Target, a SET domain-containing protein-lysine N-methyltransferase from Bacteroidota: MLHVPGLYIAPVREKGRGVFCGHDLQPGDTIELCPLLFIPGHQLPTIHQTVFHDYYFLWPGPQGAACIALGYGSLYNHDRDPNAEVIMDTEAGMLEIRCLQTISAGNEILIDYTGGGAPEAPIWFQEV

Starting antibody Fv, heavy chain (H:) then light chain (L:), each numbered sequentially: VH: QVQLVQSGAEVKKPGASVKVSCKASGYNFLYLLSHWVRQAPGQGLEYMGWIFPYEGQTNYAQKFQGRVTMTRDTSISTVYMEVRRLRSDDTAVYYCATGHKRIAVWGQGTLVTVSS VL: DIVMTQSPSSLSASVGDRVTITCRASQNVNNRLHWYQHEPGKAPKLLIYAASNLAGGVTSRFSGSGSGTDFTLTISTLQPEDFATYYCLQMYGDLSTFGGGTKVDIK

This is the structural model for those sequences.
């Protein structure tokens, strides 16, 4: 099973939709292991002209320049004070959503797209 | 630290060309767009176009089509912007800029003065 | 091209005032609208990205709102360092476009 039981999508005021869990989550829990659709580098300008602009991650591994995370992976919303983190397994070509802080059932699962406060850089290559 | 460092000020005559460089550091140069923006004296910011360094794809605002060329040298993480057939109204400060899905980091600017 | 209409083009205000600046896009740009502060002699500075997100290191006196075609930048309590020119930028289209700018001057 690639994710915890009870993940679901629900409306979020002013954000459209978000990812939630029907059960409590604890720090260190693997919320989801996301398979990836890899995007070759030359396609990135084209992706910027599509809805996928808002959902792709830049990828540091050799499989592609960027990716769409399957399952719920590309649907988690951003917050500067996240309760979950994105971990990129470049050997396996997989993306993990891991719980950072206790998340009570029904609270939104939030990640930091920017690596903690630098909005101009992707998470993984701003932090060495 | 994400940083963009531009070449120095230039003075040119009408009809000449200018090529401004912008050296990038602190981020994955290949996978972020590099944007060019200018500001003429007393005017607002004007978007010129972008280059994607991965394969050198470009897109230019219509006003600059045919006069502007953007190129890159990936071995030194540098982009270039060239304006040909300069006119006096091309006098401006020229900026390179970048960011992930947005413009967040700017070069210091390069003043290009076009005068007879 | 997506045309950004920014209002007002200039305004005079006193320290402590609440200032509101608007941008209207000629077509839907979703939330791909960003706000910049520009002082003469300096590079522009990102204030707000994606309509409402405060950029790192930017004081909470600045806030942004809106989506689609109508966007607002608000300075809640104007300070001496806030006298500058402000620009909106859409990054939805194939090419980005700036608004015409709003110069905020001391009254």
């Amino acid at each position: 099973m690639l994710h915890v039981p009870g993940l679901y999508i629900a409306p979020v005021r002013e954000k459209g939709r978000g990812v939630f869990c029907g059960h409590d989550l604890q720090p260190g829990d693997t919320i989801e292991l996301c398979p990836l659709l890899f995007i070759p580098g030359h396609q990135l300008p084209t992706i910027h002209q599509t809805v996928f602009h808002d959902y792709y991650f830049l990828w540091p591994g050799p499989q592609g320049a960027a990716c769409i995370a399957l399952g719920y992976g590309s649907l988690y919303n951003h917050d500067r004070d996240p309760n979950a983190e994105v971990i990129m397994d470049t050997e396996a070509g997989m993306l993990e959503i891991r719980c950072l802080q206790t998340i009570s059932a029904g609270n939104e699962i939030l990640i930091d797209y920017t690596g903690g406060g630098a909005p101009e850089a992707p998470i993984w290559f701003q932090e060495v | 630290q994400v940083q963009l460092v531009q070449s120095g000020a230039e003075v040119k005559k009408p009809g000449a060309s200018v090529k401004v460089s912008c050296k990038a550091s602190g981020y994955n140069f290949l996978y972020l767009l590099s944007h060019w923006v200018r500001q003429a004296p007393g005017q607002g910011l004007e978007y010129m176009g972008w280059i994607f360094p991965y394969e050198g794809q470009t897109n230019y605002a219509q006003k600059f089509q045919g006069r502007v060329t953007m190129t890159r040298d990936t071995s030194i993480s540098t982009v270039y912007m060239e304006v040909r057939r300069l006119r006096s109204d091309d006098t401006a400060v020229y900026y390179c800029a970048t960011g992930h899905k947005r413009i967040a980091v700017w070069g210091q600017g390069t003043l290009v003065t076009v005068s007879s | 091209d997506i045309v950004m209409t920014q209002s007002p083009s200039s305004l005079s205000a006193s320290v402590g005032d609440r200032v509101t600046i608007t941008c209207r896009a000629s077509q839907n740009v979703n939330n791909r609208l960003h706000w910049y502060q520009h002082e003469p002699g300096k590079a522009p500075k990102l204030l707000i990205y994606a309509a409402s997100n405060l950029a790192g290191g930017v004081t909470s006196r600045f806030s942004g709102s809106g989506s689609g075609t109508d966007f607002t930048l608000t300075i809640s309590t104007l300070q001496p360092e806030d006298f500058a020119t402000y620009y909106c930028l859409q990054m939805y289209g194939d090419l980005s476009t700036f608004g015409g700018g709003t110069k905020v001057d001391i009254k």

The structures in this section, and every effect on binding, came from computation; none was measured in an experiment.

### L:R32L

The first mutant carried a single substitution in CDR-L1, L:R32L, with the starting design as the template. It was predicted to weaken binding severely, and the template was kept. In the template, the L:R32 side chain hydrogen-bonded to the backbone of target H48 and T50, packed against H53 and formed a salt bridge with D54. The mutant gave no reliable arrangement for L:L32, so its new contacts could not be described. The likely reason is charge: leucine is neutral and nonpolar, and can replace neither the salt bridge nor the hydrogen bonds.

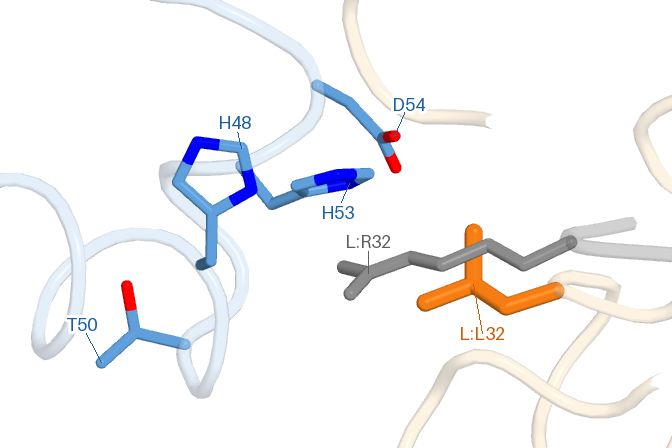
Close-up of L:R32L, with the old side chain in gray, the new one in orange and target residues H48, T50, H53 and D54 in blue. Dashes in these pictures mark polar contacts in a single prediction; the text counts only contacts that most of the models share.

### H:Y27R

The next mutant changed one residue in CDR-H1, H:Y27R. Its predicted affinity fell far below the template's, and the substitution was dropped. H:Y27 had no lasting contact with the target in the template, and the modelled position of H:R27 was too uncertain to interpret. The contacts therefore do not explain the size of the loss. They show only that a position without a clear partner could still be sensitive to a large, positively charged side chain.

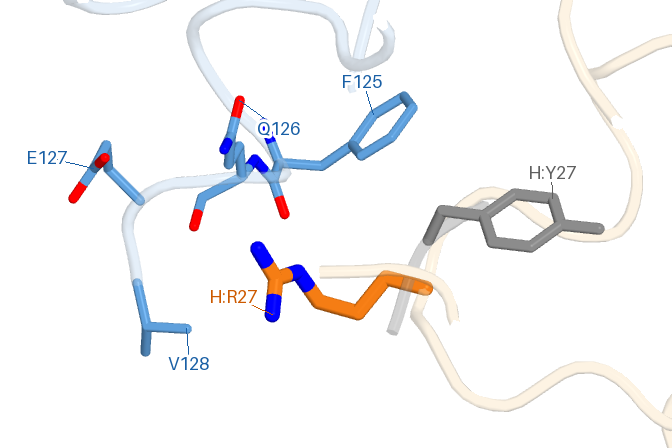
H:Y27R laid onto the earlier design's pose, with target residues F125, Q126, E127 and V128.

### H:Y54F, H:H100K and L:L54V

Three substitutions were made together: H:Y54F in CDR-H2, H:H100K in CDR-H3 and L:L54V in CDR-L2. The mutant was expected to be a weaker binder, and the template stood. In the template, H:Y54 packed against target G41 and H42, H:H100 lay against Y56 and L58, and L:L54 made only marginal contact with R80. None of the three replacements was placed with confidence. Lysine may suit the aromatic and nonpolar surface at Y56 and L58 poorly because of its charge, but the trial did not separate the three effects.

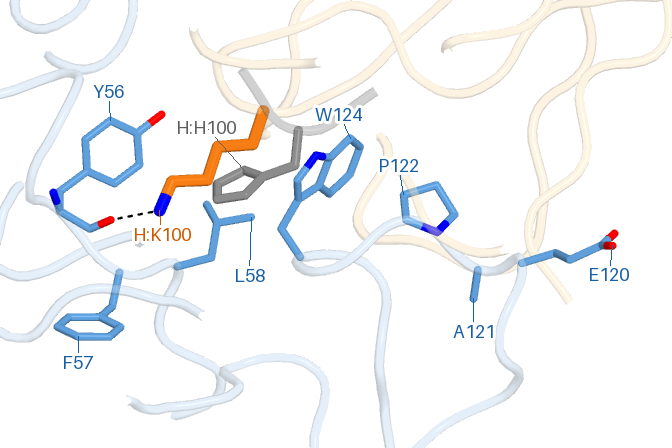
Close-up of H:H100K, with target residues Y56, F57, L58, E120, A121, P122 and W124.

### H:K101S

This mutant had one substitution in CDR-H3, H:K101S. It was predicted to be strongly damaging, so H:K101 stayed in the template. The lysine side chain had hydrogen-bonded to the backbone of target H53 and Y56 while packing against both residues. No dependable pose was obtained for H:S101. Serine is polar but much shorter, and probably could not span the same distance to the target.

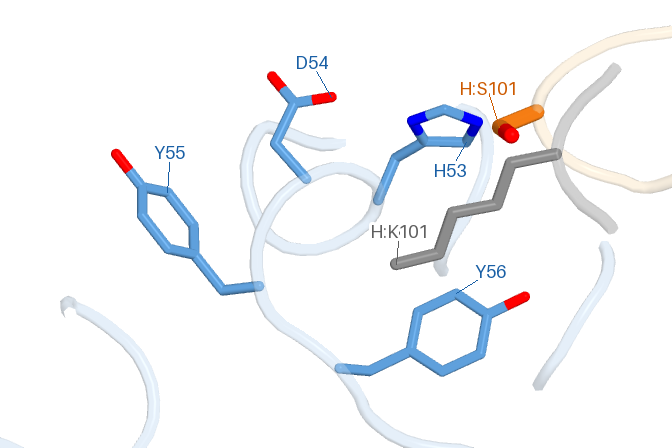
H:K101S laid onto the earlier design's pose, with target residues H53, D54, Y55 and Y56.

### H:Y27F, H:Y54T and L:G56D

Here H:Y27F in CDR-H1 was combined with H:Y54T in CDR-H2 and L:G56D in CDR-L2. The predicted effect was strongly negative, and none of the three was carried forward. H:Y27 had no steady partner, H:Y54 packed against target G41 and H42, and L:G56 only grazed R80. The mutant's contacts could not be resolved. Threonine lacks the aromatic ring that covered G41 and H42, which may have contributed, though the loss cannot be assigned to any one substitution.

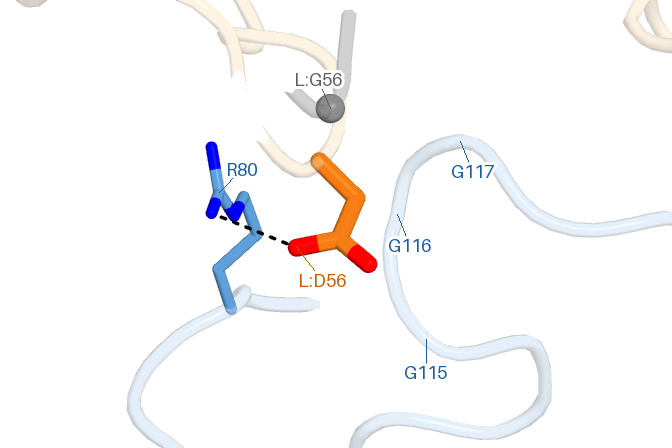
Close-up of L:G56D, with target residues R80, G115, G116 and G117.

### L:G56E

The same CDR-L2 position was then changed alone, as L:G56E. Predicted affinity fell, plainly though not drastically, and the glycine was retained. L:G56 had made only slight contact with target R80, and the model was not confident about where L:E56 lay. Opposite charges might have been expected to attract, but no such benefit appeared in the prediction. The contacts give no clear reason.

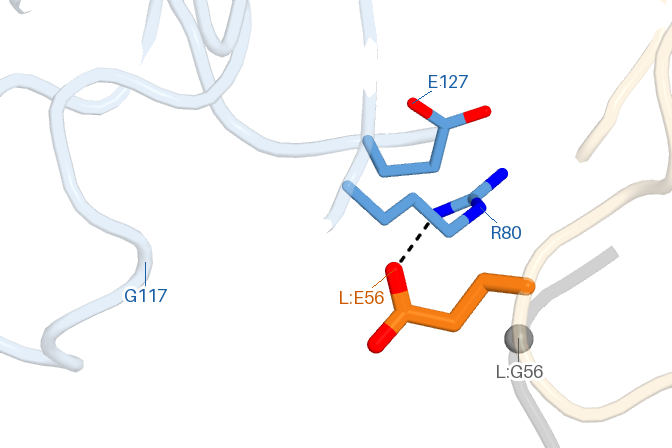
Close-up of L:G56E, with target residues R80, G117 and E127.

### L:M91E

A single substitution was made in CDR-L3, L:M91E. It was predicted to strengthen binding, and the mutant became the new template. L:M91 had made no steady contact, whereas L:E91 hydrogen-bonded to target H53. Glutamate probably suited this site because it offered a polar partner to the histidine, which methionine could not do. The binder also shifted in its modelled pose: H:V2, H:Y27 and H:L32 now packed against P122, while H:E55 lost its packing on H42. Part of the gain may therefore have come from the shift.

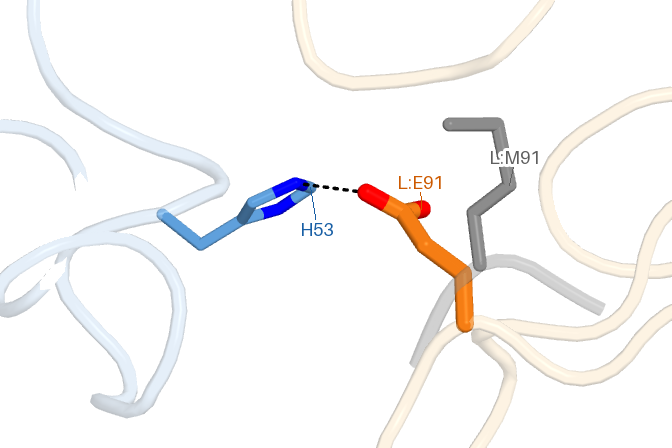
Close-up of L:M91E, with target residue H53.

### H:G26P

With L:E91 now in the template, H:G26P was introduced at the start of CDR-H1. The substitution was predicted to be tolerated, with binding essentially unchanged, and the template was not replaced. Neither the glycine nor the proline had a steady contact with the target. The neighboring H:Y27 lost its packing on P122, apparently at little cost.

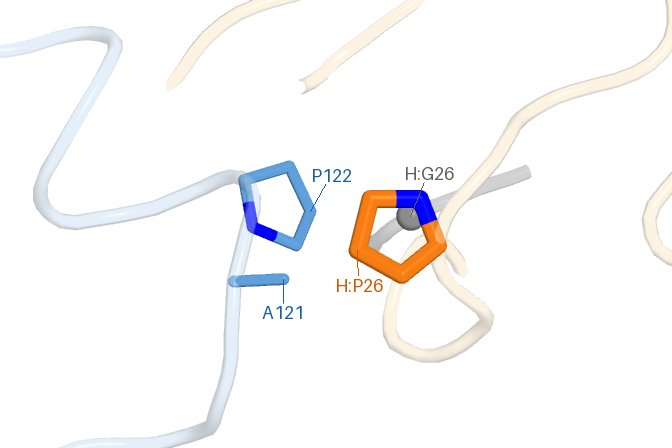
Close-up of H:G26P, with target residues A121 and P122.

### H:Y27D, H:Y31W and H:Y54N

This mutant joined two CDR-H1 substitutions, H:Y27D and H:Y31W, to H:Y54N in CDR-H2. It was expected to be a much weaker binder, and the template was unchanged. The three tyrosines had packed against different parts of the target: H:Y27 on P122, H:Y31 on G41, L44 and A65, and H:Y54 on G41 and H42. The replacements had no trustworthy pose. An acidic side chain at position 27 probably suits a nonpolar proline less well than an aromatic ring does, but the individual contributions remain unknown.

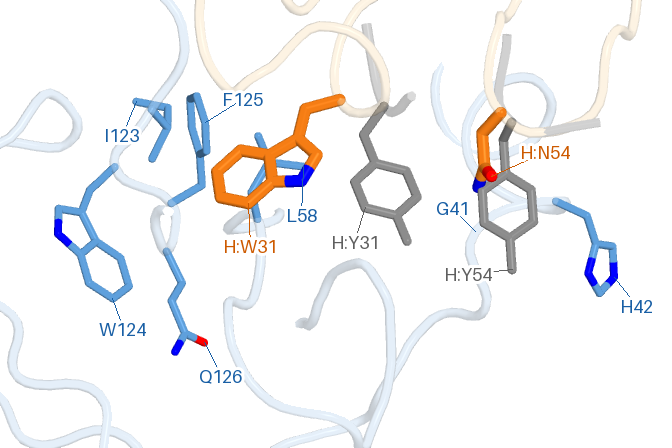
H:Y31W and H:Y54N laid onto the earlier design's pose, with target residues G41, H42, L58, I123, W124, F125 and Q126.

### H:H100R, L:R32S and L:A55Q

The substitutions here were H:H100R in CDR-H3, L:R32S in CDR-L1 and L:A55Q in CDR-L2. Together they were predicted to be severely damaging, and the template was kept. H:H100 had packed against target Y56, L58 and I123. The L:R32 side chain had hydrogen-bonded to the backbone of H48 and packed on H53, while L:A55 had only fleeting contact with R80 and E120. No confident arrangement emerged for the new residues. Replacing L:R32 with a small, uncharged serine may have been costly, in keeping with the earlier L:R32L mutant, but the other two changes cannot be excluded.

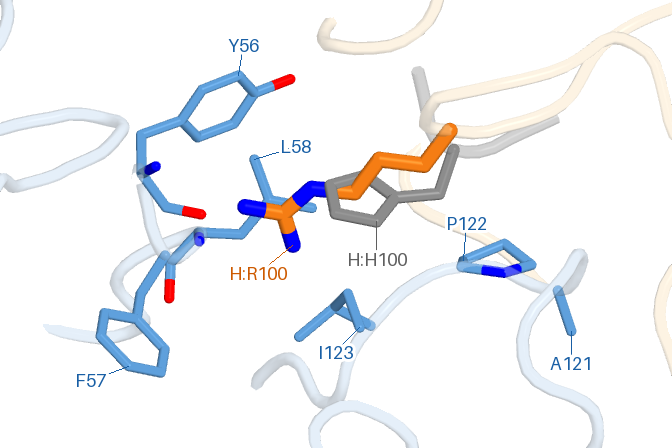
H:H100R laid onto the earlier design's pose, with target residues Y56, F57, L58, A121, P122 and I123.

### H:Y31I, L:G56Y and L:Y92F

H:Y31I in CDR-H1 was tested together with L:G56Y in CDR-L2 and L:Y92F in CDR-L3. Predicted affinity was about level with the template's, so the template did not change. H:I31 still packed against target L44 and A65, exchanging G41 for L58. L:Y56 packed on G117, A118 and P119, in place of a backbone hydrogen bond from L:G56 to E120, and L:F92 stayed at the edge of Q49, as the tyrosine had. H:E55 regained H42, but H:V2, H:Y27 and H:L32 all came away from P122. These gains and losses may have offset one another.

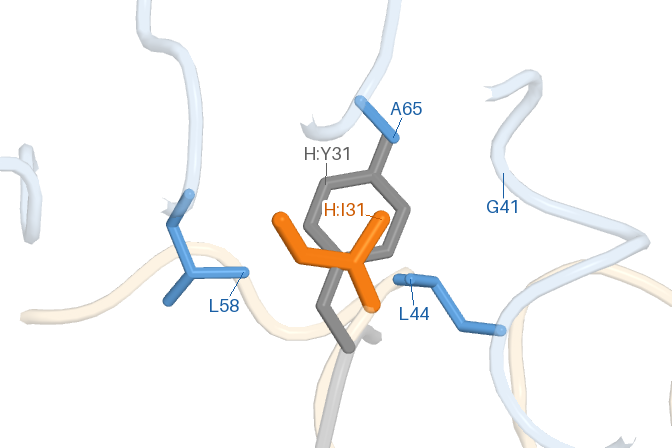
Close-up of H:Y31I, with target residues G41, L44, L58 and A65.

### H:N28D, H:F52L and H:G99L

One substitution was made in each heavy-chain CDR: H:N28D, H:F52L and H:G99L. The predicted effect was negative and large, and all three were discarded. H:N28 had packed against target F125 and H:F52 against L44 and P45, while H:G99 had no steady contact. The mutant's own contacts were too uncertain to read. Leucine is nonpolar like phenylalanine but smaller and not aromatic, so it may have covered L44 and P45 less fully; the trial did not isolate that effect.

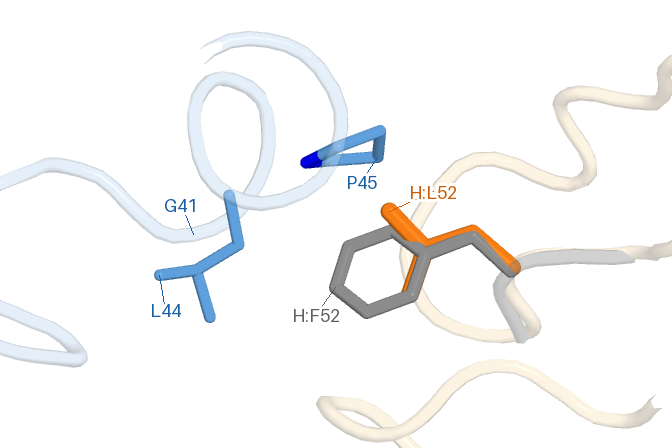
H:F52L laid onto the earlier design's pose, with target residues G41, L44 and P45.

### H:L33F, H:F52L and H:E55I

H:F52L appeared again, now with H:L33F in CDR-H1 and H:E55I in CDR-H2. Binding was predicted to weaken greatly, and the template remained in place. H:F52 had packed on target L44 and P45, whereas H:L33 and H:E55 had only light contact with H48 and H42, respectively. No replacement was positioned reliably. The loss of the aromatic ring at position 52 is again a possible cause, but not a proven one.

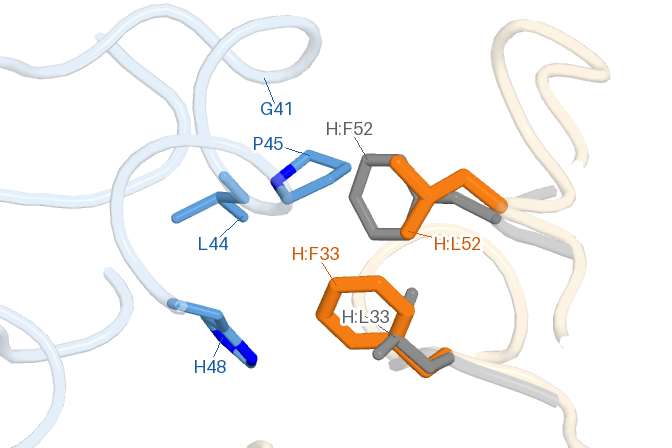
H:F52L and H:L33F laid onto the earlier design's pose, with target residues G41, L44, P45 and H48.

### H:G26P, H:H100Y and L:S52L

H:G26P returned, accompanied by H:H100Y in CDR-H3 and L:S52L in CDR-L2. This mutant was expected to be a stronger binder than the template, and replaced it. H:H100 had packed on target Y56, L58 and I123. H:Y100 kept the first two, added Y113 and P122, hydrogen-bonded through its side chain to the backbone of Y56, and formed a backbone-to-backbone hydrogen bond with E120. H:P26 packed on E127 and L:L52 on E14, where the original residues had no steady contacts.

The pose shifted as well. H:A104 reached P119, L:Y49 hydrogen-bonded to H78, and the L:V58 backbone bonded to R80, while H:V2, H:Y27 and H:L32 left P122. Tyrosine plausibly suited its site by combining an aromatic ring with a polar group, but credit for the gain must be shared.

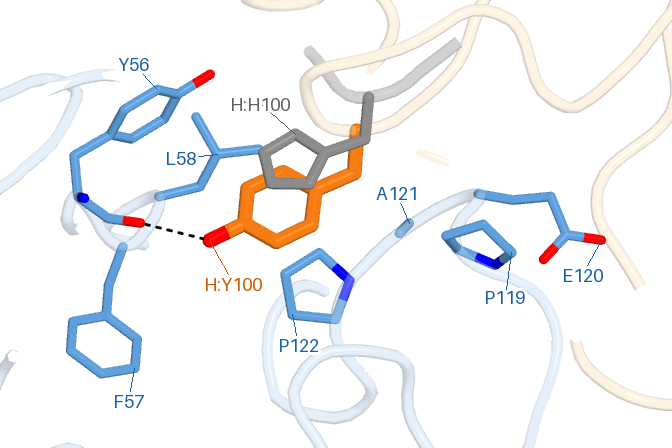
Close-up of H:H100Y, with target residues Y56, F57, L58, P119, E120, A121 and P122.

### H:Y27F, H:L33F and H:V105I

Building on that mutant, H:Y27F and H:L33F were placed in CDR-H1 and H:V105I in CDR-H3. The combination was predicted to be advantageous and became the template. H:F27 packed on target P119 and W124, where H:Y27 had lacked a steady partner. H:F33 packed on P45 and H48, replacing the slight contact of H:L33 with H48, and H:I105 moved from E120 to P119. The H:K101 side chain gained a hydrogen bond to the backbone of D54, and L:E91 hydrogen-bonded to H53. In exchange, H:V2 lost E120 and H:A104 lost P119. Greater nonpolar and aromatic contact probably helped, although no single substitution was isolated.

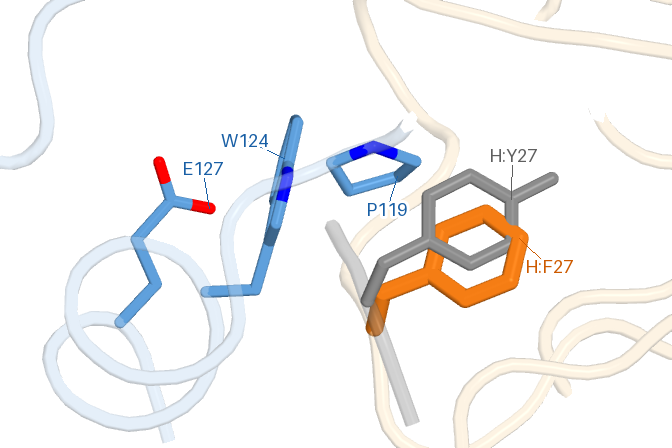
Close-up of H:Y27F, with target residues P119, W124 and E127.

### H:Y54F, L:L52D and L:N53D

H:Y54F was tried again, with L:L52D and L:N53D in CDR-L2. The mutant was predicted to weaken binding, and the template was retained. H:F54 held the tyrosine's packing on target G41 and H42, and H:F27 gained F125. However, L:D52 lost the packing on E14, L:D53 exchanged a slight contact with K15 for one with H78, and H:K101 lost its hydrogen bond to the D54 backbone. Placing an acidic residue near acidic E14 was probably unfavorable, though the three changes were not separated.

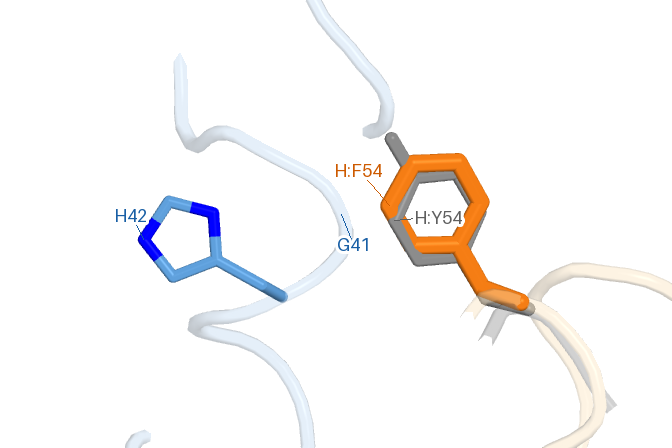
Close-up of H:Y54F, with target residues G41 and H42.

### H:Y54H, L:L52I and L:E91L

The substitutions were H:Y54H in CDR-H2, L:L52I in CDR-L2 and L:E91L in CDR-L3. Predicted affinity fell, and the template was left as it was. H:H54 still packed on target G41 and H42, and L:I52 touched K15 as well as E14. L:L91, by contrast, had no steady contact where L:E91 had hydrogen-bonded to H53, and H:K101 again lost the D54 backbone. The nonpolar leucine could not replace the glutamate's hydrogen bond, which may account for part of the loss.

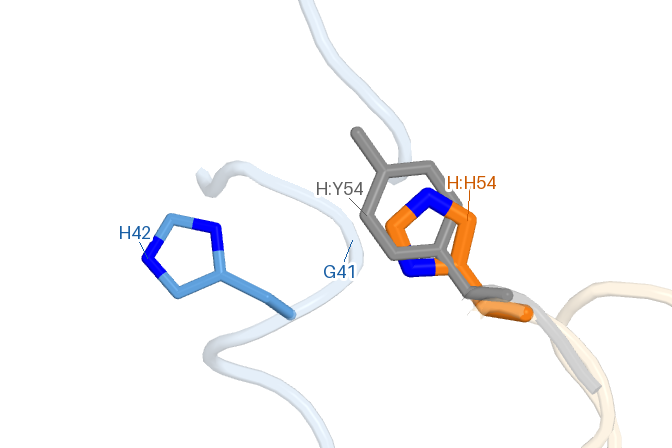
Close-up of H:Y54H, with target residues G41 and H42.

### The final design

The best design overall was the mutant that added H:Y27F, H:L33F and H:V105I. It also carried L:M91E, H:G26P, H:H100Y and L:S52L, and was predicted to bind far more strongly than the starting design.

Final antibody Fv, heavy chain then light chain: VH: QVQLVQSGAEVKKPGASVKVSCKASPFNFLYLFSHWVRQAPGQGLEYMGWIFPYEGQTNYAQKFQGRVTMTRDTSISTVYMEVRRLRSDDTAVYYCATGYKRIAIWGQGTLVTVSS VL: DIVMTQSPSSLSASVGDRVTITCRASQNVNNRLHWYQHEPGKAPKLLIYAALNLAGGVTSRFSGSGSGTDFTLTISTLQPEDFATYYCLQEYGDLSTFGGGTKVDIK

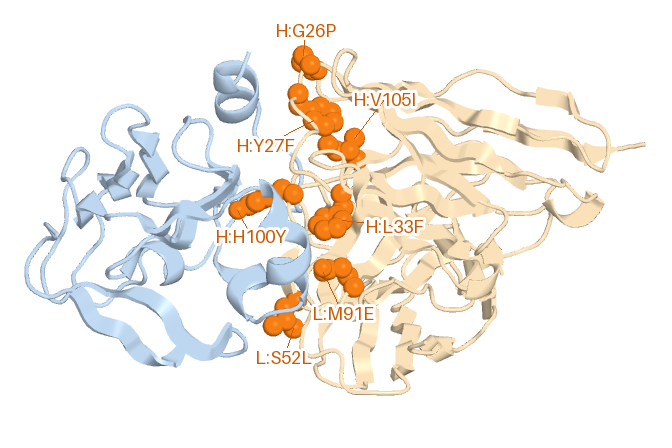
The whole final complex, with the target in pale blue, the binder in pale orange and the side chains that differ from the start shown as orange spheres.

### What this target wants from a binder

The predictions favored a polar and charged center surrounded by aromatic and nonpolar packing. The clearest evidence came from single substitutions. Position L:32 called for arginine, whose side chain reached the H48 backbone and packed on H53, and H:101 called for lysine, which reached the backbone of H53, D54 and Y56. At L:91, glutamate was favored for its hydrogen bond to H53.

Around this center, the evidence was mostly shared between substitutions. Tyrosine at H:100 appeared to suit Y56 and L58 better than histidine, while both mutants with a positive charge there were predicted to be weaker. Phenylalanine at H:52 covered L44 and P45, and both mutants with leucine were heavily penalized. Tyrosine at H:54 packed on G41 and H42; every mutant that replaced it was predicted to be weaker, but always alongside other changes. Phenylalanine at H:27 and H:33 belonged to the best design, yet each had also appeared in a failed combination, so their value may depend on context. Leucine at L:52 was likewise favored only as part of a group.

The predictions advised against arginine at H:27 and glutamate at L:56, each tested alone; aspartate at either site appeared only in weaker combinations. They also cautioned against trading the central polar side chains for nonpolar or shorter ones. H:26 and H:31 seemed more permissive, since proline at the first and isoleucine at the second, the latter in a combination, left predicted binding about level.